The problem at this site was to cover exposed aromatic side chains, which call for close nonpolar packing, while accommodating the acidic groups beside them. The target was a phage gp6-like head-tail connector protein from Deferribacterales, and the binder was a 78-residue, three-helix miniprotein. All structures and outcomes here are a model's predictions, plausible but never measured.

Target: MDITVDELRQHIQPEDYDAVTGGDDTAAETFLENGRDRVKAVLTGYGVEYDESDTVIRLAVIKAALSELYSYSADWVTAESYRDEAASVLKPLAPAVYPEVASAAGSESWKGFD

Starting binder: MWIFRRLSRKGKERIYRRALEQLRELQEDLREAERRYAESGSREDLREVFRLEALTEHAEEMTKEMQEVLEEDERRRQ

Predicted structure:
Amino acid sequence: MDITVDELRQHIQPEDYDAVTGGDDTAAETFLENGRDRVKAVLTGYGVEYDESDTVIRLAVIKAALSELYSYSADWVTAESYRDEAASVLKPLAPAVYPEVASAAGSESWKGFD
Amino acid sequence: MWIFRRLSRKGKERIYRRALEQLRELQEDLREAERRYAESGSREDLREVFRLEALTEHAEEMTKEMQEVLEEDERRRQ
Repeated sequence: MDITVDELRQHIQPEDYDAVTGGDDTAAETFLENGRDRVKAVLTGYGVEYDESDTVIRLAVIKAALSELYSYSADWVTAESYRDEAASVLKPLAPAVYPEVASAAGSESWKGFD
Repeated sequence: MWIFRRLSRKGKERIYRRALEQLRELQEDLREAERRYAESGSREDLREVFRLEALTEHAEEMTKEMQEVLEEDERRRQ
């Protein structure tokens, strides 16, 4: 079952959503797709199949999408927190031979508003 | 920045004001973190300095871009 904008909206204050999207769900769809892309990249690195019906994967995608949303709303500390939470949610899926490599190195390449 | 450009004038001004406040807070947090590192010399304090430097640099770039968009909009209305 695909993640929807309505599901994303349930995780954020309406005024924050409106401030960034202008009430235009097209922007929120972009945040979700970017969140999906981030999670897919992490799971590809782990050798884990992306499955949007998986509760853990859904939560990670929502957090990654919220990171995008808060980045565009100029709340970069909150955006950083959601990015780190998404990574943390996915970490238990990493294979045992991949010791914790954490996204601590994210600061070196943290120019990713693109 | 395409999302910022789509906002109404009032929407852009609201986000820009929030960005300036966030930047000010990050600059203050960075100065405090630098003082703690100067006293402790610890690796943990140094990592916090680097984290805040990255966030502050990003905030500076974004507020500059937002300002440029707002100035462009003002010129077009004249």

At the start, binder helix 1 lay against the target's Thr30, Phe31 and Tyr72, helices 2 and 3 shared its Trp76, and helix 3 also reached its Trp110.

## Variant 1: R14K/T56I

R14K/T56I scored above the starting binder and became the working design. In helix 2, binder Arg14 had touched target Ala19, whereas lysine made no lasting contact; neither did position 56 in helix 3, before or after. Any benefit was probably indirect: binder Arg18 traded its salt bridge with target Asp16 for the Ser73 backbone and Ala74, and binder His58 gained a hydrogen bond to target Ser71.

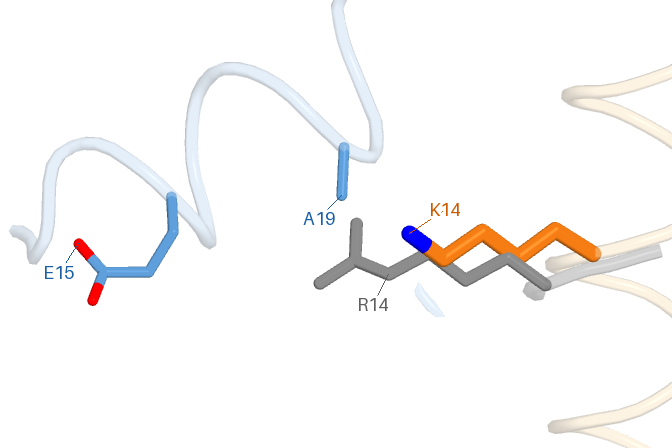
R14K near target Glu15 and Ala19, with the old side chain gray, the new one orange and target residues blue. Throughout, dashed lines are the polar contacts of just the one model drawn; the text counts only contacts that most of the models share.

## Variant 2: L7D/E61A

L7D/E61A was predicted to impair binding severely. Binder Leu7, in a loop, had grazed target Ala19 through Gly22, and binder Glu61 had brushed target Lys111. Neither replacement held a contact, and packing on target Thr30, Ser71 and Ala74 was reduced. A charge may have suited the leucine's largely nonpolar surroundings poorly.

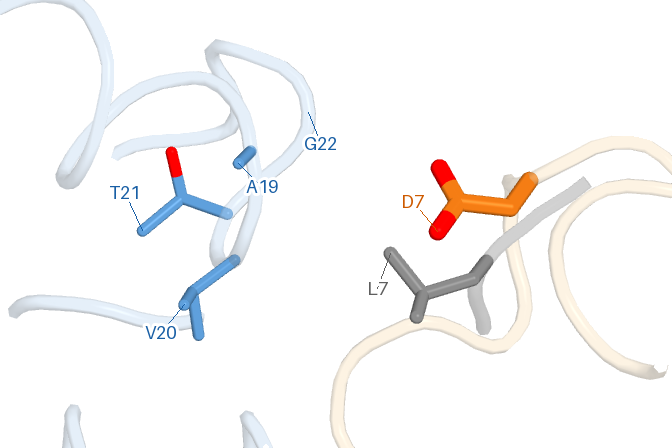
L7D beside target Ala19, Val20, Thr21 and Gly22.

## Variant 3: H58W/T63N

H58W/T63N scored far below the working design, with no reliable binding pose. In helix 3, binder His58 had hydrogen-bonded to target Ser71 and packed against Trp76 and Trp110, while binder Thr63 only skimmed Trp76. Tryptophan was plausibly too bulky to take over the histidine's role, though it was not tested alone.

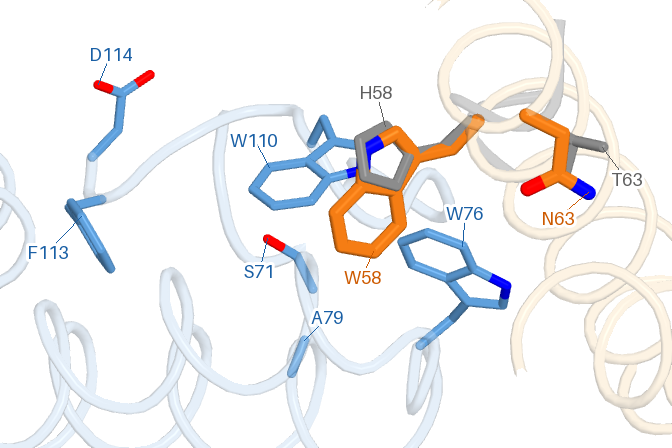
H58W/T63N with target Ser71, Trp76, Trp110 and Phe113.

## Variant 4: I3F

With I3F, the modelled interface deteriorated. Binder Ile3 had nestled against target Thr30, Phe31 and Tyr72; phenylalanine kept only Tyr72 and added Val20. Binder His58 lost its bond to target Ser71, and binder Met62 left Ser71 and Tyr72, suggesting that the ring disturbed the wider fit.

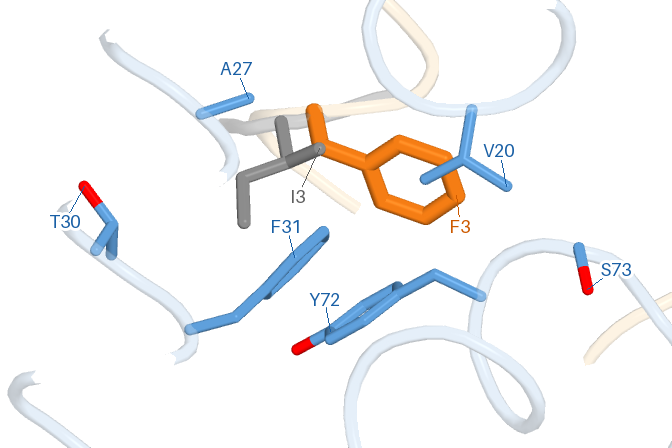
I3F among target Val20, Thr30, Phe31 and Tyr72.

## Variant 5: R6A

R6A was inferior by the score. Arg6, on binder helix 1, had formed a salt bridge with target Asp24 and leaned on Thr26. Alanine reached neither, so the long, positive side chain was probably contributing.

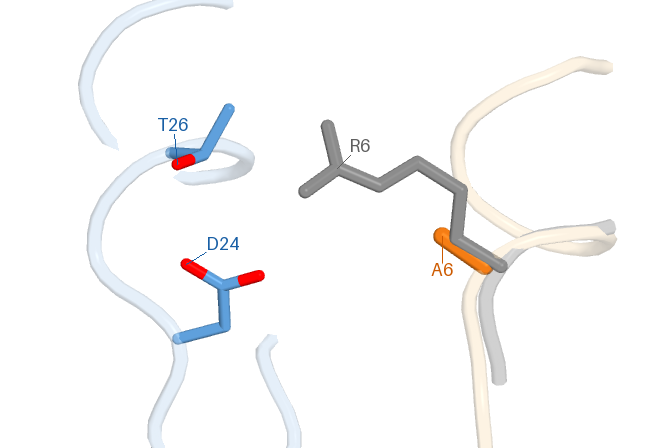
R6A opposite target Asp24 and Thr26.

## Variant 6: L55Y/A59W

L55Y/A59W fell far below the working design and could not be placed convincingly on the target. One turn apart in helix 3, binder Leu55 and Ala59 had both packed on target Trp76, the leucine also meeting Glu80 and Trp110. Two large rings likely overfilled that space.

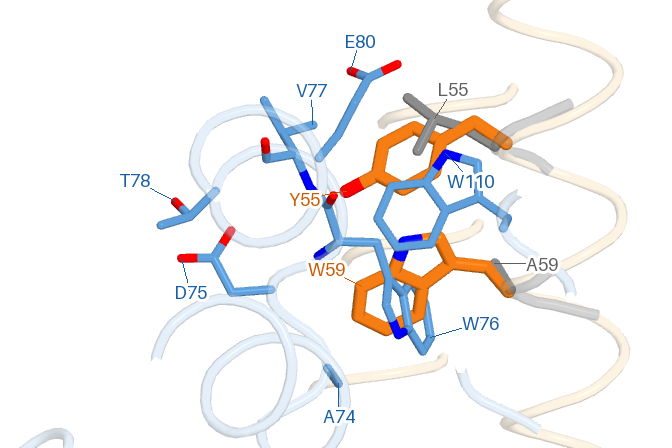
L55Y/A59W laid onto the earlier pose, with target Trp76, Glu80 and Trp110.

## Variant 7: R18E/A59S

R18E/A59S was predicted to impair binding heavily, and the pose became uncertain. Binder Arg18 had hydrogen-bonded to the target's Ser73 backbone and packed on Ala74. Glutamate could not donate such a bond and would put negative charge near target Asp75, while serine would bring a hydroxyl against target Trp76. Either could have been responsible.

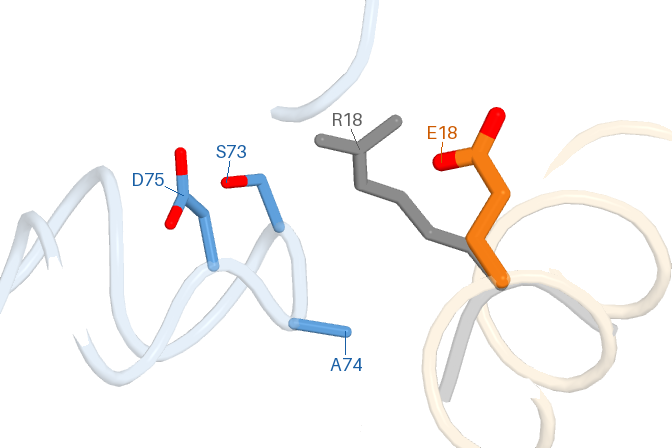
R18E laid onto the earlier pose, with target Ser73, Ala74 and Asp75.

## Variant 8: I15N

I15N alone scored far below the working design and left no trustworthy pose. Binder Ile15, in helix 2, had only lightly touched target Ala19, Val20, Tyr72, Ser73 and Ala74. Such faint contacts did not explain so large a loss; perhaps the isoleucine also supported the binder's fold.

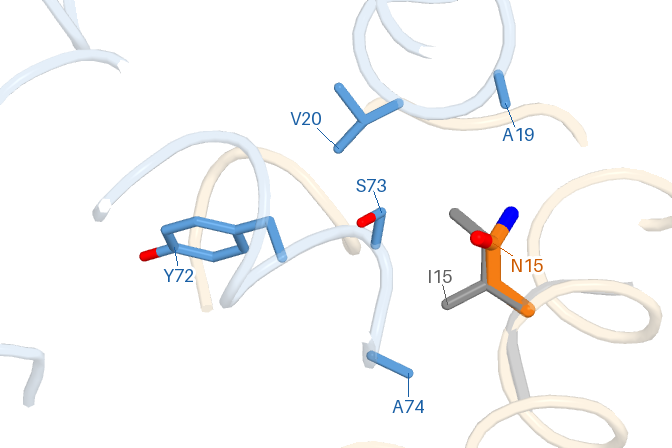
I15N laid onto the earlier pose, with target Ala19, Val20 and Tyr72 through Ala74.

## Variant 9: I15H/M62L

I15H/M62L was also greatly inferior by the score, with no dependable docking. Binder position 15 again became polar, while helix 3 lost Met62, which had spanned target Ser71, Tyr72 and Trp76. Branched leucine might lack that reach, but the histidine could have sufficed to cause the drop.

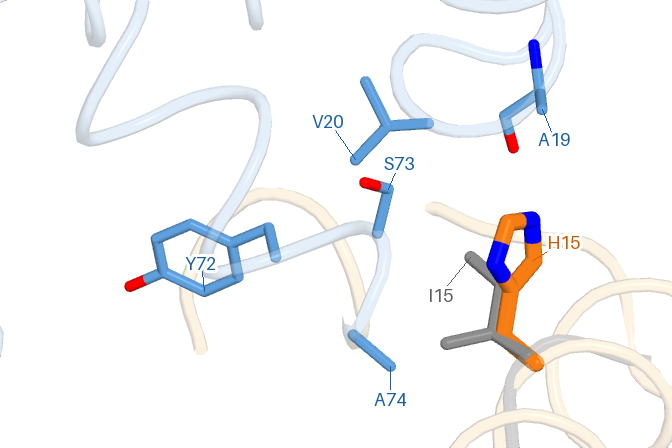
I15H laid onto the earlier pose, with target Ala19, Val20 and Tyr72 through Ala74.

## Variant 10: M66F

With M66F, the modelled interface improved greatly, and the mutation joined the working design. In helix 3, binder Met66 had scarcely reached target Tyr72. Phenylalanine packed against it, and binder Met1 gained contact there too. The broad, rigid ring probably covered the tyrosine more fully.

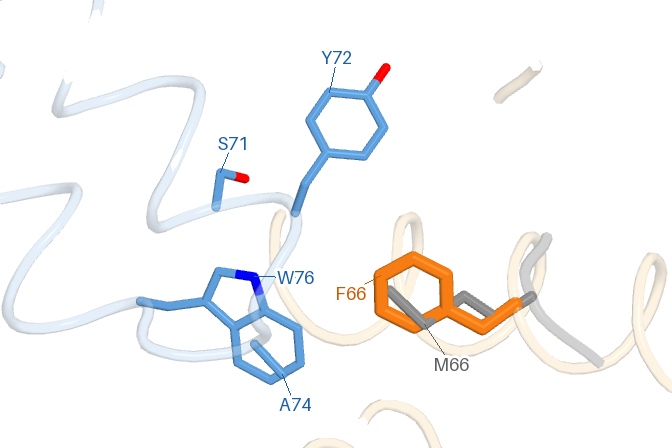
M66F with target Ser71, Tyr72, Ala74 and Trp76.

## Variant 11: I15L/Q22S

I15L/Q22S scored below the working design. Binder Leu15 packed on target Ser73, as isoleucine now did. Further along helix 2, Ser22 kept the glutamine's contact with target Trp76 and added a hydrogen bond to the Ala74 backbone. These contacts did not account for the decline.

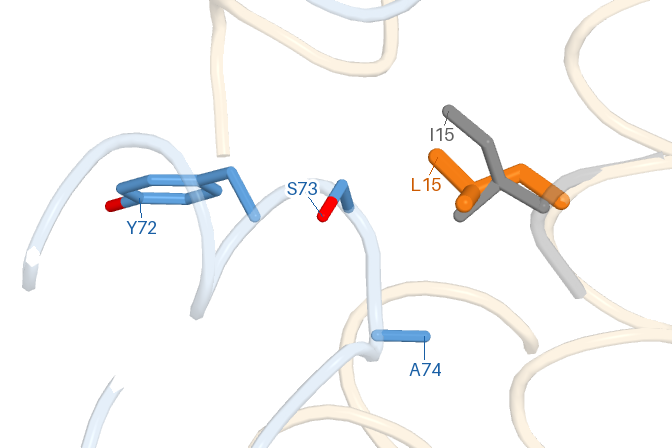
I15L with target Tyr72, Ser73 and Ala74, the old binder laid onto the new pose.

## Variant 12: R18K/A19M

R18K/A19M scored level with the working design and was not kept. Binder Lys18 retained the arginine's contacts and added a salt bridge to target Asp75, while binder Met19 extended the alanine's packing on target Trp76 to Ala74. Helix 1 gained contacts, but binder Ile3, Ile15 and His58 each lost one, possibly cancelling the gains.

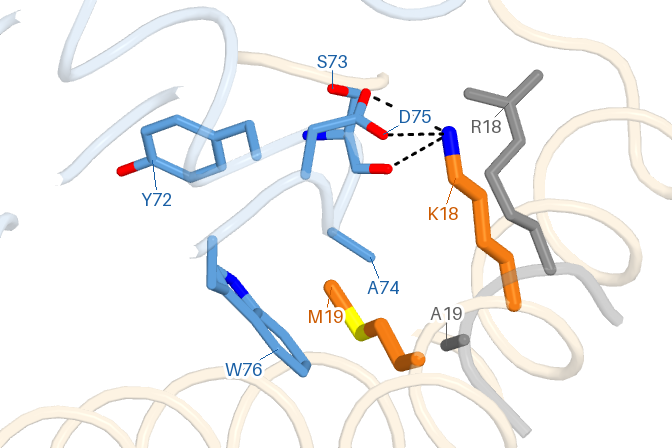
R18K/A19M with target Ser73, Ala74, Asp75 and Trp76.

## Variant 13: R18K/F50L

R18K/F50L was predicted to improve binding, and both mutations were carried forward. Binder Lys18 gave up the arginine's contacts with target Ser73 and Ala74 for a salt bridge to Asp75. Binder position 50, in helix 3, stayed off the target. The charge pair may have helped, but it had also appeared in variant 12 without net gain, so lysine could not take sole credit.

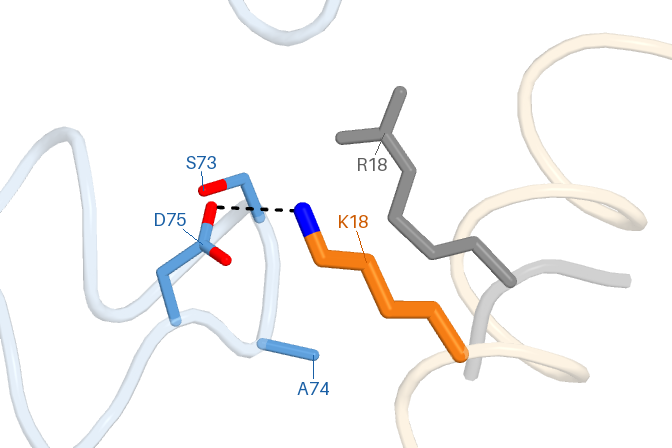
R18K with target Ser73, Ala74 and Asp75.

## Variant 14: I15K/Q22N

Under I15K/Q22N, the modelled interface deteriorated sharply. Binder Lys15 replaced packing on target Ser73 with a hydrogen bond to the Tyr72 backbone. Binder Asn22 kept target Trp76 and bonded to the Ala74 backbone, and binder Lys18 bonded to target Ser73. The new bonds perhaps failed to repay the cost of shielding polar groups from water.

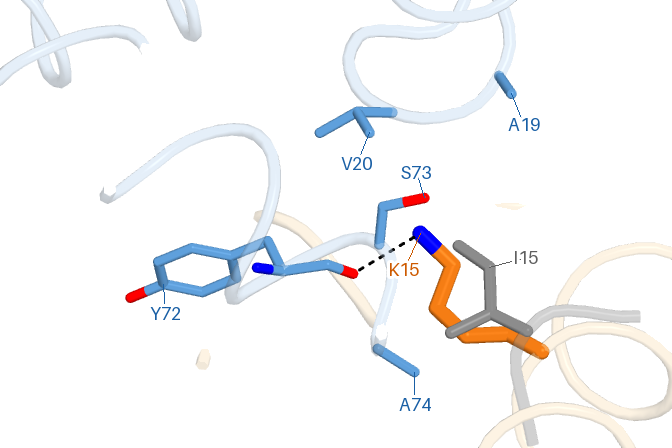
I15K with target Ala19, Val20 and Tyr72 through Ala74.

## Variant 15: A54Q/E57L

A54Q/E57L left the score essentially unchanged and was not adopted. In helix 3, binder Ala54 had just grazed target Trp110, and Glu57 had no persistent partner. Neither replacement engaged the target, consistent with a tolerant edge of the interface.

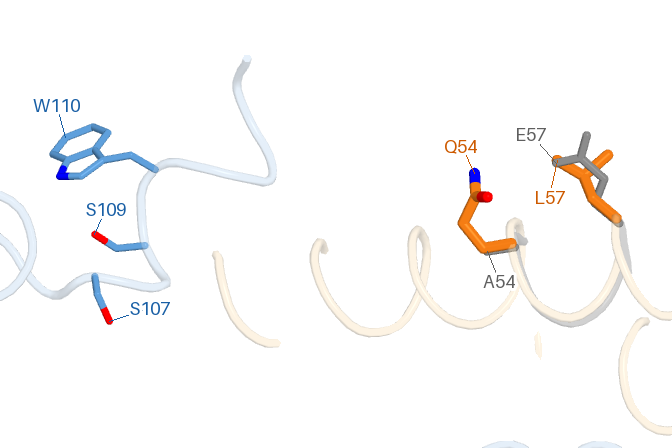
A54Q/E57L near target Ser107, Ser109 and Trp110.

## Variant 16: E57P/A59V

E57P/A59V was far inferior by the score and yielded no credible pose. Although binder position 57 did not engage the target, proline there could have broken helix 3. Valine could also have crowded target Trp76, where binder Ala59 had fitted.

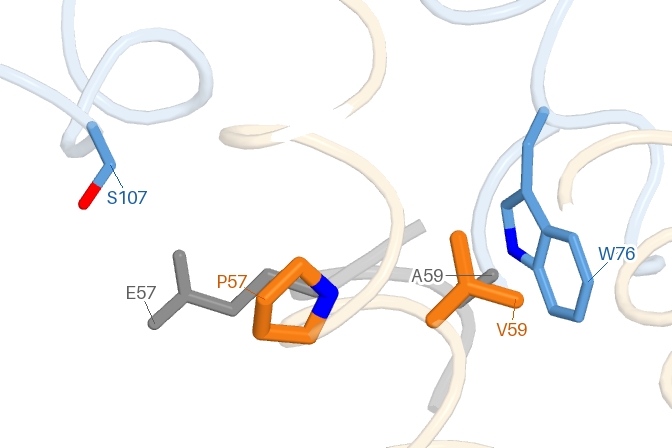
E57P/A59V laid onto the earlier pose, with target Trp76 and Ser107.

## Variant 17: L55V/A59H

L55V/A59H scored far below the working design, its placement again unresolved. Valine shortened the binder side chain that had met target Trp76, Glu80 and Trp110, while histidine put a polar ring where alanine had touched Trp76. Both plausibly spoiled the fit.

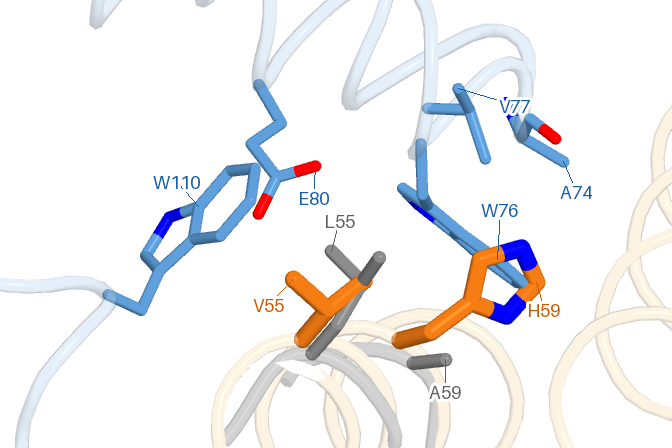
L55V/A59H laid onto the earlier pose, with target Trp76, Glu80 and Trp110.

## The resulting design

The best design was variant 13, carrying R14K/R18K/F50L/T56I/M66F. It scored far above the start, with a confidently predicted interface.

Final binder: MWIFRRLSRKGKEKIYRKALEQLRELQEDLREAERRYAESGSREDLREVLRLEALIEHAEEMTKEFQEVLEEDERRRQ

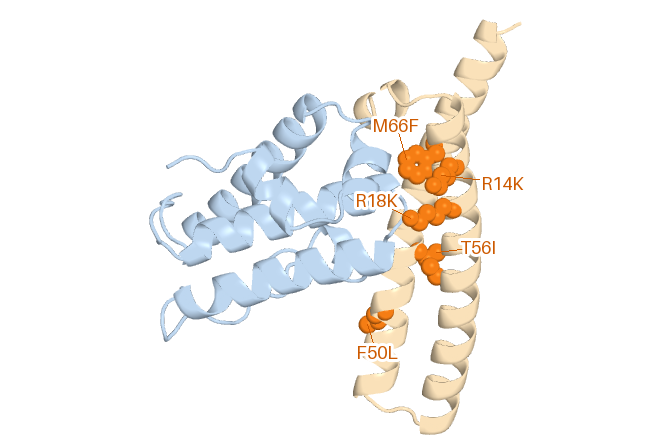
The whole final complex, with the target pale blue, the binder pale orange and side chains that differ from the start as orange spheres.

The predictions favored close nonpolar coverage of the target's aromatics. Target Tyr72 was enclosed by binder Met1, Ile3, Met62 and Phe66, with a ring preferred at 66 and a branched aliphatic side chain at 3. Target Trp76 was covered by binder Ala19, Gln22, Leu55, Ala59 and Met62. Every variant replacing Ala59 lost its pose, although each carried a second mutation.

Around this core, the model favored positive binder residues facing target acids: Arg6 with Asp24, Lys18 with Asp75, and the untested Arg51 with Glu80. It also favored keeping binder Ile15 and His58, the latter hydrogen-bonded to target Ser71 and Trp110.

The predictions argued against polar residues at binder position 15 and, less cleanly, against acids at 7 or 18, added bulk at 55, 58 or 59, and proline within helix 3. Extra hydrogen bonds alone were no guarantee of better predicted binding.